# Shaping a minibinder for a YkgJ family protein

The target is a YkgJ family cysteine cluster protein from Desulfobulbaceae, or possibly one domain of it. Its binding site spans helices and loops, mixing aromatic and aliphatic side chains with polar and charged ones.

Target sequence: MTTQAAKDLTTYYSGSITDKLRVARRLYQQHGPRLLQNRDITDTLESLQHKANDLDEQMLAMGMGARCSACAARVDGGCCSSYMAGNTDGIVLLINLLLGISITPADNGEECCYLGPRGCIFTIKPIFCLNYNCSHIQQEATKEELKNLEIRTGALLSEQIGLEKLLLQLAEK

Starting binder, a helical design of 65 residues: MSVVEIWENMFPMILRWVDKDSPHAEILAIKTLAFLEDYAKKHPDEELEELLERARELLEEVRKR

Modelled complex:
């Protein structure tokens, strides 16, 4: 791994929420129009949205929306916590900016600063927010439902990381 | 839910992703380590040290491939 590649990963993956947003907004300002004219990028963004919708439909069919919302609303919080907001990288933020999402962190106390009035503001979630290994999901879901979650989550994650690699290459030139 | 509980829930899934998606395994391992390191710098914790060691081992294993 080259010294420049190591510096680039640290820039996008480490730091405060403010630092990561600053990086993502800078990349969007510098490269957004060019990236949005790139057919490989826009085709991948469309494919990601379809995969995210497919996963959302699976989660809705399982009743997970209500259970995860109840988990997040607890006083001690669920996985959508202020801590998990920090497990966001600058590239997933850039992906959401490219999709037209306005990102303004809210003062949500111990809840994730990216929760809006209708839930998470991201169209494409940070990859570690795709975690379905929580005990309440594992205990209540059928084996077929868990298998489908694994397949759909895996497909989304694979393409999301692939796009991340492409964005890193194109933003660096 | 505690930070340790969050990561204990995520690690089995991360390991399955690393096994299934070899081209992306290094990025997964690097992100895992980077996020844990950022938190541990601010909140030293013996339970986190074990998770950090697991994350370091994962990255080393992926890089040997």
């Amino acid at each position: 791994m080259t010294t420049q590649a190591a510096k680039d990963l640290t820039t996008y993956y480490s730091g405060s929420i403010t630092d990561k947003l600053r990086v993502a907004r800078r990349l969007y300002q510098q490269h957004g129009p060019r990236l949005l004219q790139n057919r490989d990028i826009t085709d991948t963004l469309e494919s990601l949205q379809h995969k995210a919708n497919d996963l959302d439909e699976q989660m809705l069919a399982m009743g997970m929306g209500a259970r995860c919302s109840a988990c997040a609303a607890r006083v001690d919080g669920g996985c959508c916590s202020s801590y998990m907001a920090g497990n966001t990288d600058g590239i997933v933020l850039l992906i959401n900016l490219l999709l037209g999402i306005s990102i303004t962190p809210a003062d949500n106390g111990e809840e994730c600063c990216y929760l809006g009035p209708r839930g998470c503001i991201f169209t494409i979630k940070p990859i570690f927010c795709l975690n379905y290994n929580c005990s309440h999901i594992q205990q209540e879901a059928t084996k077929e439902e868990l298998k489908n979650l694994e397949i759909r989550t895996g497909a989304l994650l694979s393409e999301q990381i692939g796009l991340e690699k492409l964005l890193l290459q194109l933003a660096e030139k | 839910m505690s930070v340790v509980e969050i990561w204990e829930n995520m690690f089995p899934m991360i390991l399955r992703w690393v096994d299934k998606d070899s081209p992306h395994a290094e990025i997964l391992a690097i992100k895992t380590l980077a996020f844990l390191e950022d938190y541990a710098k601010k909140h030293p914790d013996e339970e986190l040290e074990e998770l950090l060691e697991r994350a370091r081992e994962l990255l080393e294993e992926v890089r040997k491939r």

All structures and outcomes here are computed predictions, with no measurements behind them. Each variant changes the binder and is compared with the running best, initially the starting design.

## Variant 1

Does the binder bind better with glutamate in place of Ile30? No, it is predicted to bind worse. In the binder's second helix, Ile30 rests against target Leu9 and Tyr13, whereas glutamate finds no lasting partner. A carboxylate probably suits this hydrophobic patch poorly.

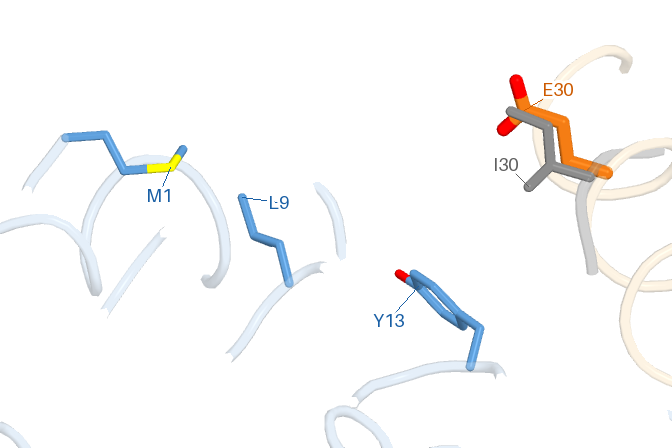
Glutamate (orange) in place of Ile30 (gray), with target Met1, Leu9 and Tyr13 (blue). Only one of the repeated predictions is pictured each time, with dashes for its possible hydrogen bonds; the text goes by what most predictions agree on, which may be fewer bonds.

## Variant 2

What is the verdict on tyrosine in place of Trp7, alanine for Met10, glutamate for Trp17 and aspartate for His24? Strongly detrimental, by prediction. In the first helix, Glu17 loses tryptophan's packing against target Thr153 and Leu157, and Ala10 only grazes target Phe128. Tyr7 gains a hydrogen bond to target Asn87, and Asp24 a salt bridge to target Lys165. Lost hydrophobic contact may outweigh these gains, though no change is isolated.

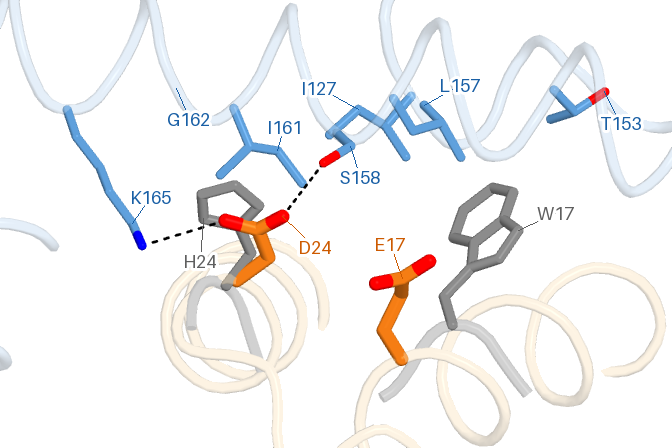
Aspartate for His24 and glutamate for Trp17, with target Thr153, Leu157, Ile161 and Lys165.

## Variant 3

How does predicted affinity respond to arginine in place of Lys31? It falls sharply. This second-helix lysine forms salt bridges with target Asp89 and Glu164 while lying against target Tyr13 and Phe128. Arginine keeps all but the Phe128 contact, and binder Pro23 and His24 each lose a hydrogen bond. Charge alone seems insufficient: the broader guanidinium group may disturb the fit.

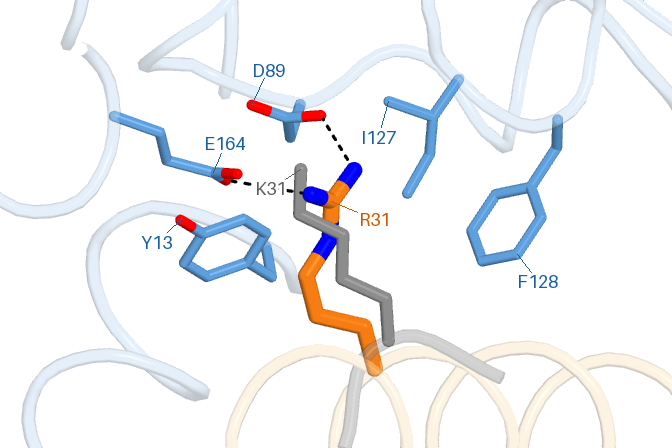
Arginine in place of Lys31, with target Tyr13, Asp89, Phe128 and Glu164.

## Variant 4

Is isoleucine in place of Trp7, with leucine for Lys31, threonine for Phe35 and tyrosine for Arg63, beneficial, detrimental or neutral? The prediction is strongly detrimental. No reliable binding arrangement emerges, so the new contacts are unknown. Binder Trp7, Lys31 and Phe35 all meet target Phe128, and replacing them together plausibly dismantles that cluster.

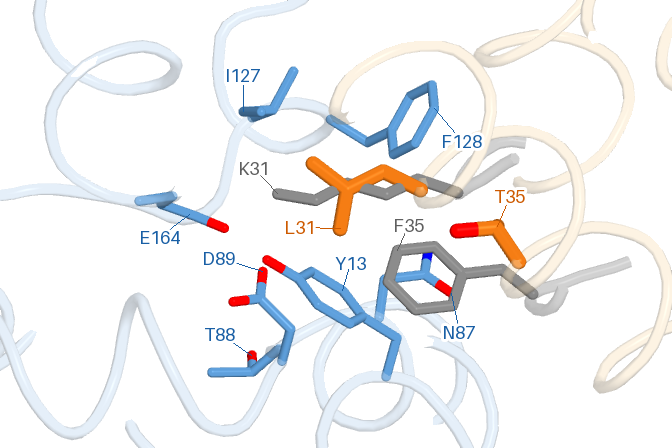
Leucine for Lys31 and threonine for Phe35, with target Tyr13, Asn87, Asp89 and Phe128.

## Variant 5

Is binding better with histidine in place of Met13, asparagine for Asp21, glutamine for Glu26 and arginine for Lys31? No, it is predicted to be far worse. The binder cannot be placed with confidence. Arginine is already costly alone, and replacing Met13, which lies against target Leu130 and Asn131, may add to the cost.

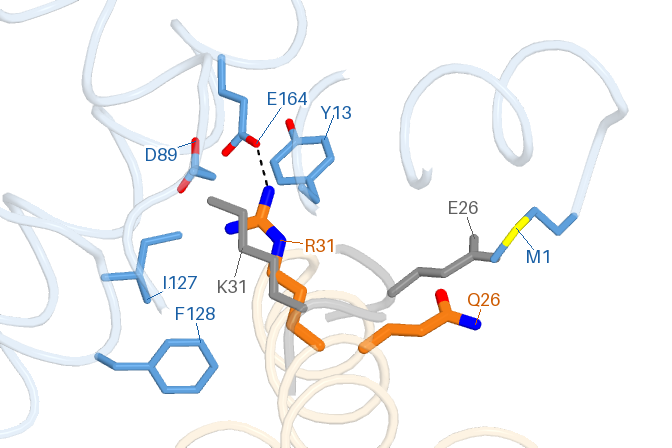
Arginine for Lys31 and glutamine for Glu26, with target Met1, Tyr13, Asp89 and Glu164.

## Variant 6

What is the verdict on glycine in place of Met1, glutamine for Met10, and leucine for both His24 and Asp38? Very harmful to predicted binding. The complex is too uncertain to show new contacts. Leucine side chains cannot reproduce the hydrogen bonds from His24 to target Ser158 and Lys165, or from Asp38 to target Gly15, which may explain part of the loss.

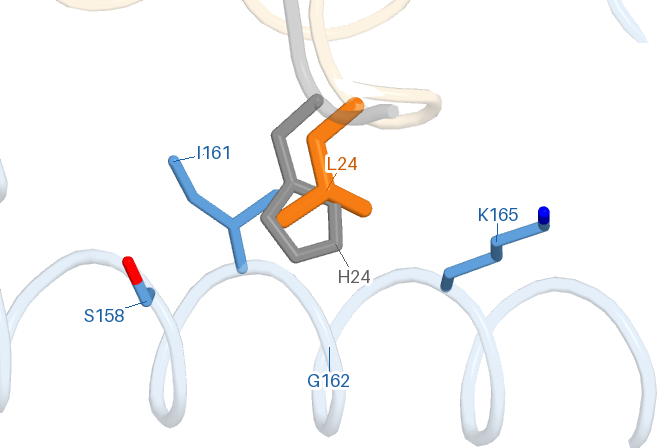
Leucine in place of His24, with target Ser158, Ile161 and Lys165.

## Variant 7

What happens to predicted affinity with lysine in place of Arg63? It holds about steady. Arg63, in the third helix, only brushes target Met1, and lysine makes no persistent contact. The change is not kept.

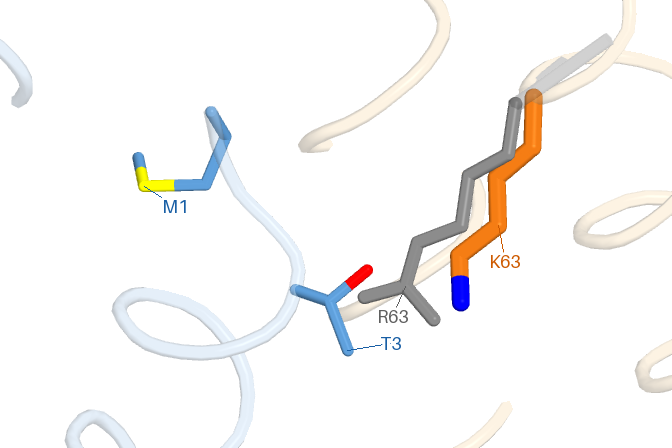
Lysine in place of Arg63, with target Met1 and Thr3.

## Variant 8

Is asparagine in place of Arg63 beneficial, detrimental or neutral? Neutral, by prediction. Asparagine also has no stable target partner, suggesting that neither length nor positive charge matters much here. The starting design remains the running best.

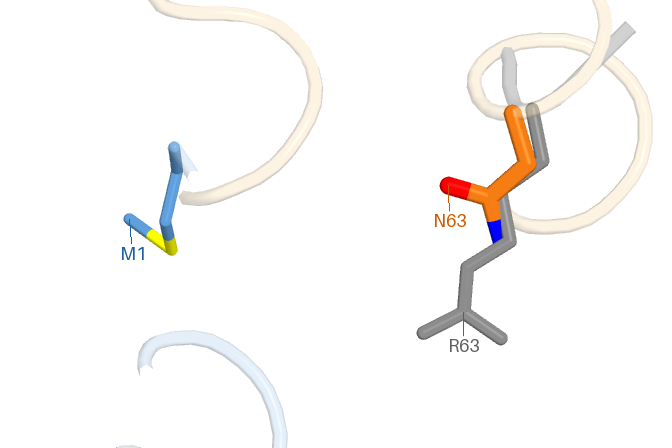
Asparagine in place of Arg63, with target Met1.

## Variant 9

Does the binder bind better with proline in place of Met1, threonine for Ser2, phenylalanine for Ile6 and leucine for Met13? Yes, predicted binding improves, and all four changes enter the running best.

Position 1 trades a backbone hydrogen bond with target Asp76 for packing against target Gly78, while Thr2 makes no steady contact. In the first helix, Phe6 keeps target Met84 and exchanges target Tyr83 for Phe128. Leu13 keeps target Asn131 and exchanges target Leu130 for Tyr132 and Asn133. The new aromatic pairing with Phe128 could help, but no single change can take the credit.

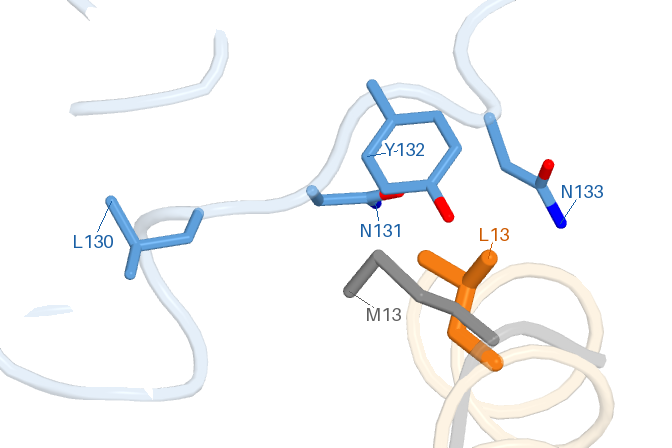
Leucine in place of Met13, with target Leu130, Asn131, Tyr132 and Asn133.

## Variant 10

What is the verdict on asparagine in place of both Asp21 and Asp38, arginine for His24 and valine for Leu28? Detrimental to predicted binding. In the running best, Asp21 hydrogen-bonds to target Ser158, and Asp38 to the backbone of target Gly15. Both bonds disappear, perhaps because amides are weaker acceptors than carboxylates. Arg24 still bonds to target Ser158 and Val28 meets target Phe128, but their separate effects are unknown.

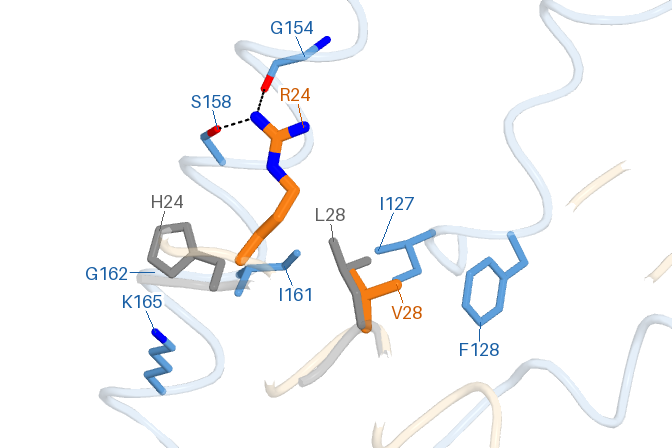
Arginine for His24 and valine for Leu28, with target Phe128, Ser158 and Ile161.

## Variant 11

How does predicted affinity respond to phenylalanine in place of Pro23? It falls. The backbone of this loop proline hydrogen-bonds to target Lys165. Phenylalanine instead lies against target Met1, Ile161 and Lys165, while binder Trp7 and Asn9 lose hydrogen bonds. Proline's rigidity may be worth more than the added packing.

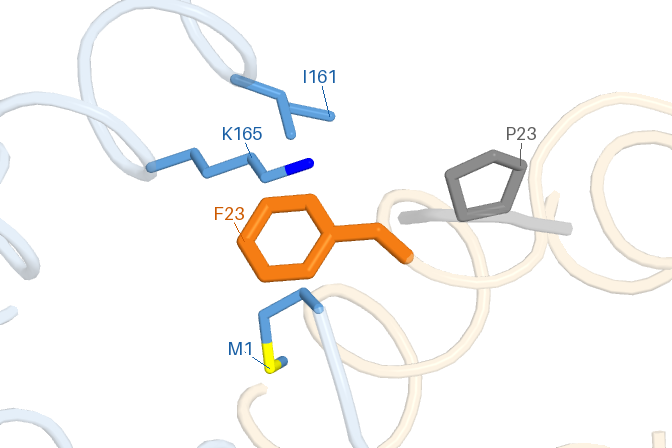
Phenylalanine in place of Pro23, with the old binder overlaid on the new pose beside target Met1, Ile161 and Lys165.

## Variant 12

Is lysine in place of Val3, with valine for Ile30 and phenylalanine for both Leu13 and Ala34, helpful, harmful or neutral? It is predicted to be very harmful. Both rings gain contacts, including Phe13 with target Leu157 and Phe34 with target Thr10. However, position 3 leaves target Tyr83, and binder Arg16, Trp17 and Lys31 lose packing against target Glu150, Thr153 and Phe128, respectively. Added bulk may displace established interactions.

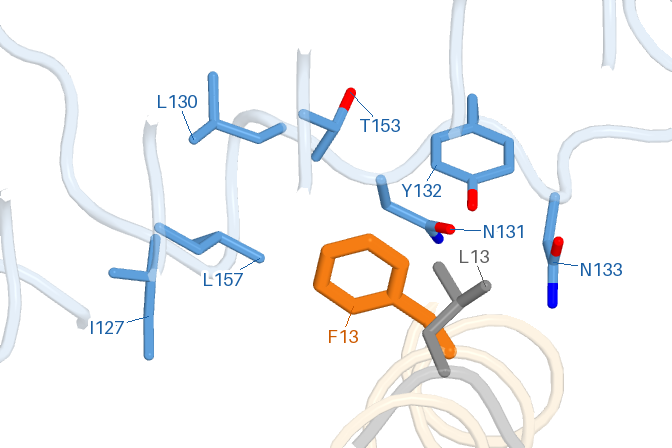
Phenylalanine in place of Leu13, with target Leu130, Tyr132, Thr153 and Leu157.

## Variant 13

Is binding better with valine in place of Phe35? No, it is predicted to be about the same. At this second-helix position, valine gives up target Thr88 and Asp89 but still reaches target Asn87 and Phe128. A smaller hydrophobic group appears sufficient, though the running best keeps phenylalanine.

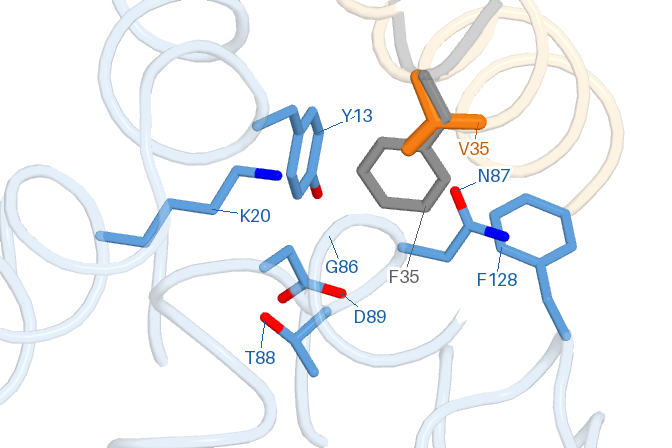
Valine in place of Phe35, with target Asn87, Thr88, Asp89 and Phe128.

## Variant 14

What is the verdict on arginine in place of Pro1, phenylalanine for Leu13, alanine for Leu28 and isoleucine for Lys31? Strongly detrimental, as computed. There is no trustworthy complex to inspect. Isoleucine cannot form lysine's salt bridges to target Asp89 and Glu164, making it one likely contributor.

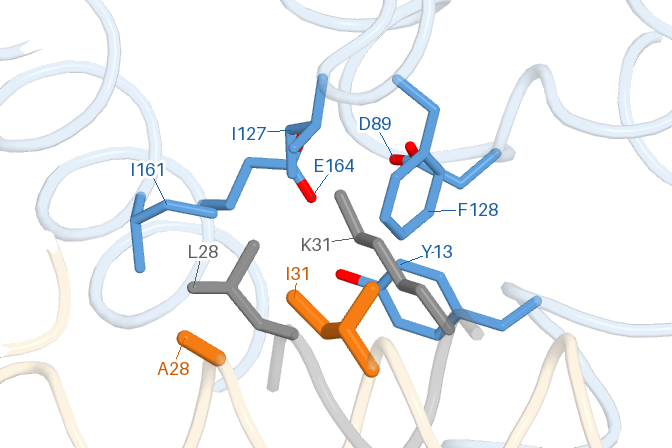
Isoleucine for Lys31 and alanine for Leu28, with target Asp89, Phe128, Ile161 and Glu164.

## Variant 15

What happens to predicted affinity with tyrosine in place of Phe6, Met10 and Lys31, plus glutamate for Pro23? It drops steeply. The binder's placement is uncertain, so contacts cannot settle why. The variant removes the positive partner of target Asp89 and Glu164, and its three tyrosines might crowd target Phe128.

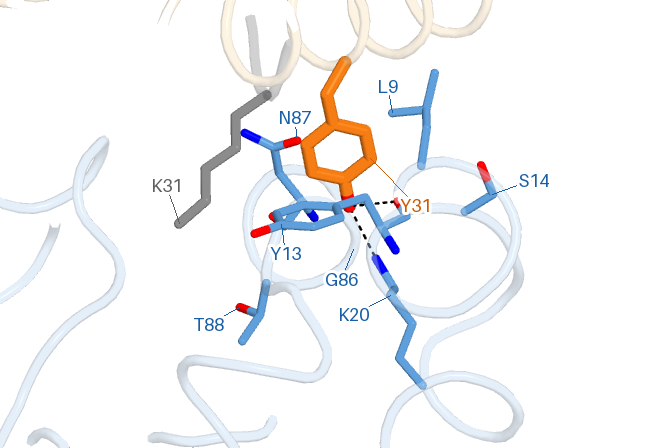
Tyrosine in place of Lys31, with target Tyr13, Lys20, Asn87 and Thr88.

## Variant 16

Is isoleucine in place of Leu28 beneficial, detrimental or neutral? Beneficial, by prediction, and it joins the running best. In the second helix, leucine rests on target Ile161, whereas isoleucine only skims target Phe128 and Leu157, so local contacts do not explain the gain. Elsewhere, binder Phe6 gains packing with target Tyr83 and binder His24 bonds to target Lys165, while binder Trp7 loses its bond to Tyr83. The different branching may subtly reseat the helices.

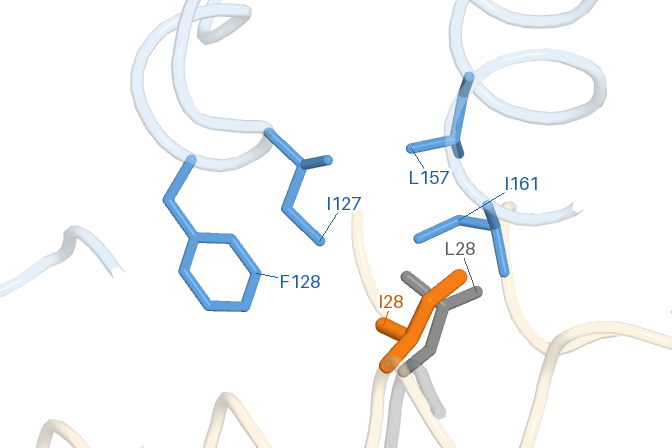
Isoleucine in place of Leu28, with target Ile127, Phe128, Leu157 and Ile161.

## Variant 17

Does the binder bind better with tyrosine in place of Phe6? No, predicted binding is worse. Phe6 nestles among target Tyr83, Met84 and Phe128. Tyrosine keeps Met84 and hydrogen-bonds to the Phe128 backbone, but loses packing with both aromatic residues. Accommodating the hydroxyl probably costs more than the bond returns.

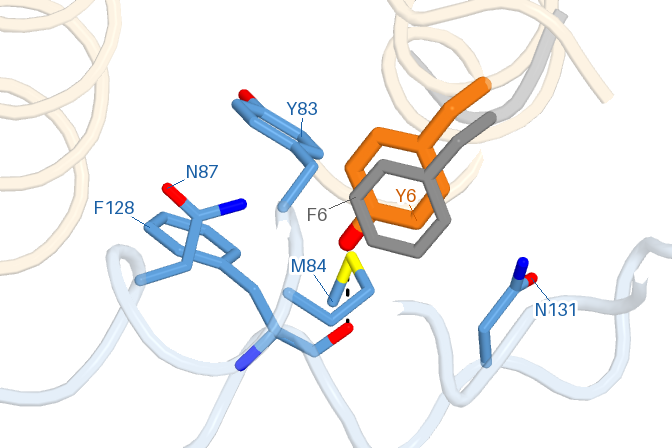
Tyrosine in place of Phe6, with target Tyr83, Met84 and Phe128.

## What the target favors

The overall best is variant 16, which carries Pro1, Thr2, Phe6, Leu13 and Ile28 and is predicted to bind better than the start, with a confidently modelled interface.

Final sequence: PTVVEFWENMFPLILRWVDKDSPHAEIIAIKTLAFLEDYAKKHPDEELEELLERARELLEEVRKR

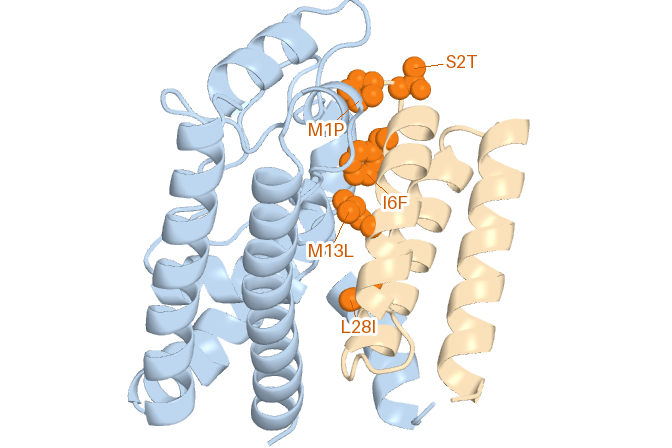
The final complex, with the target pale blue, the binder pale orange and side chains that differ from the start as orange spheres.

The predictions favor a hydrophobic cluster around target Phe128, supplied by binder Phe6, Trp7, Met10, Ile14, Trp17 and Phe35. Position 6 prefers phenylalanine to tyrosine, while position 35 tolerates valine. The clearest preference is for binder Lys31, which combines packing with salt bridges to target Asp89 and Glu164. Every variant replacing it fares far worse, although only arginine is tested alone.

Around this center, the predictions favor hydrophobic Ile30 against target Tyr13, proline at binder position 23 and isoleucine at 28. Binder His24 and Asp38 supply hydrogen bonds, though their individual worth is untested, and position 63 appears permissive. The predictions argue against putting charge on hydrophobic patches, stripping several anchors at once, or adding bulky rings simply to gain contacts.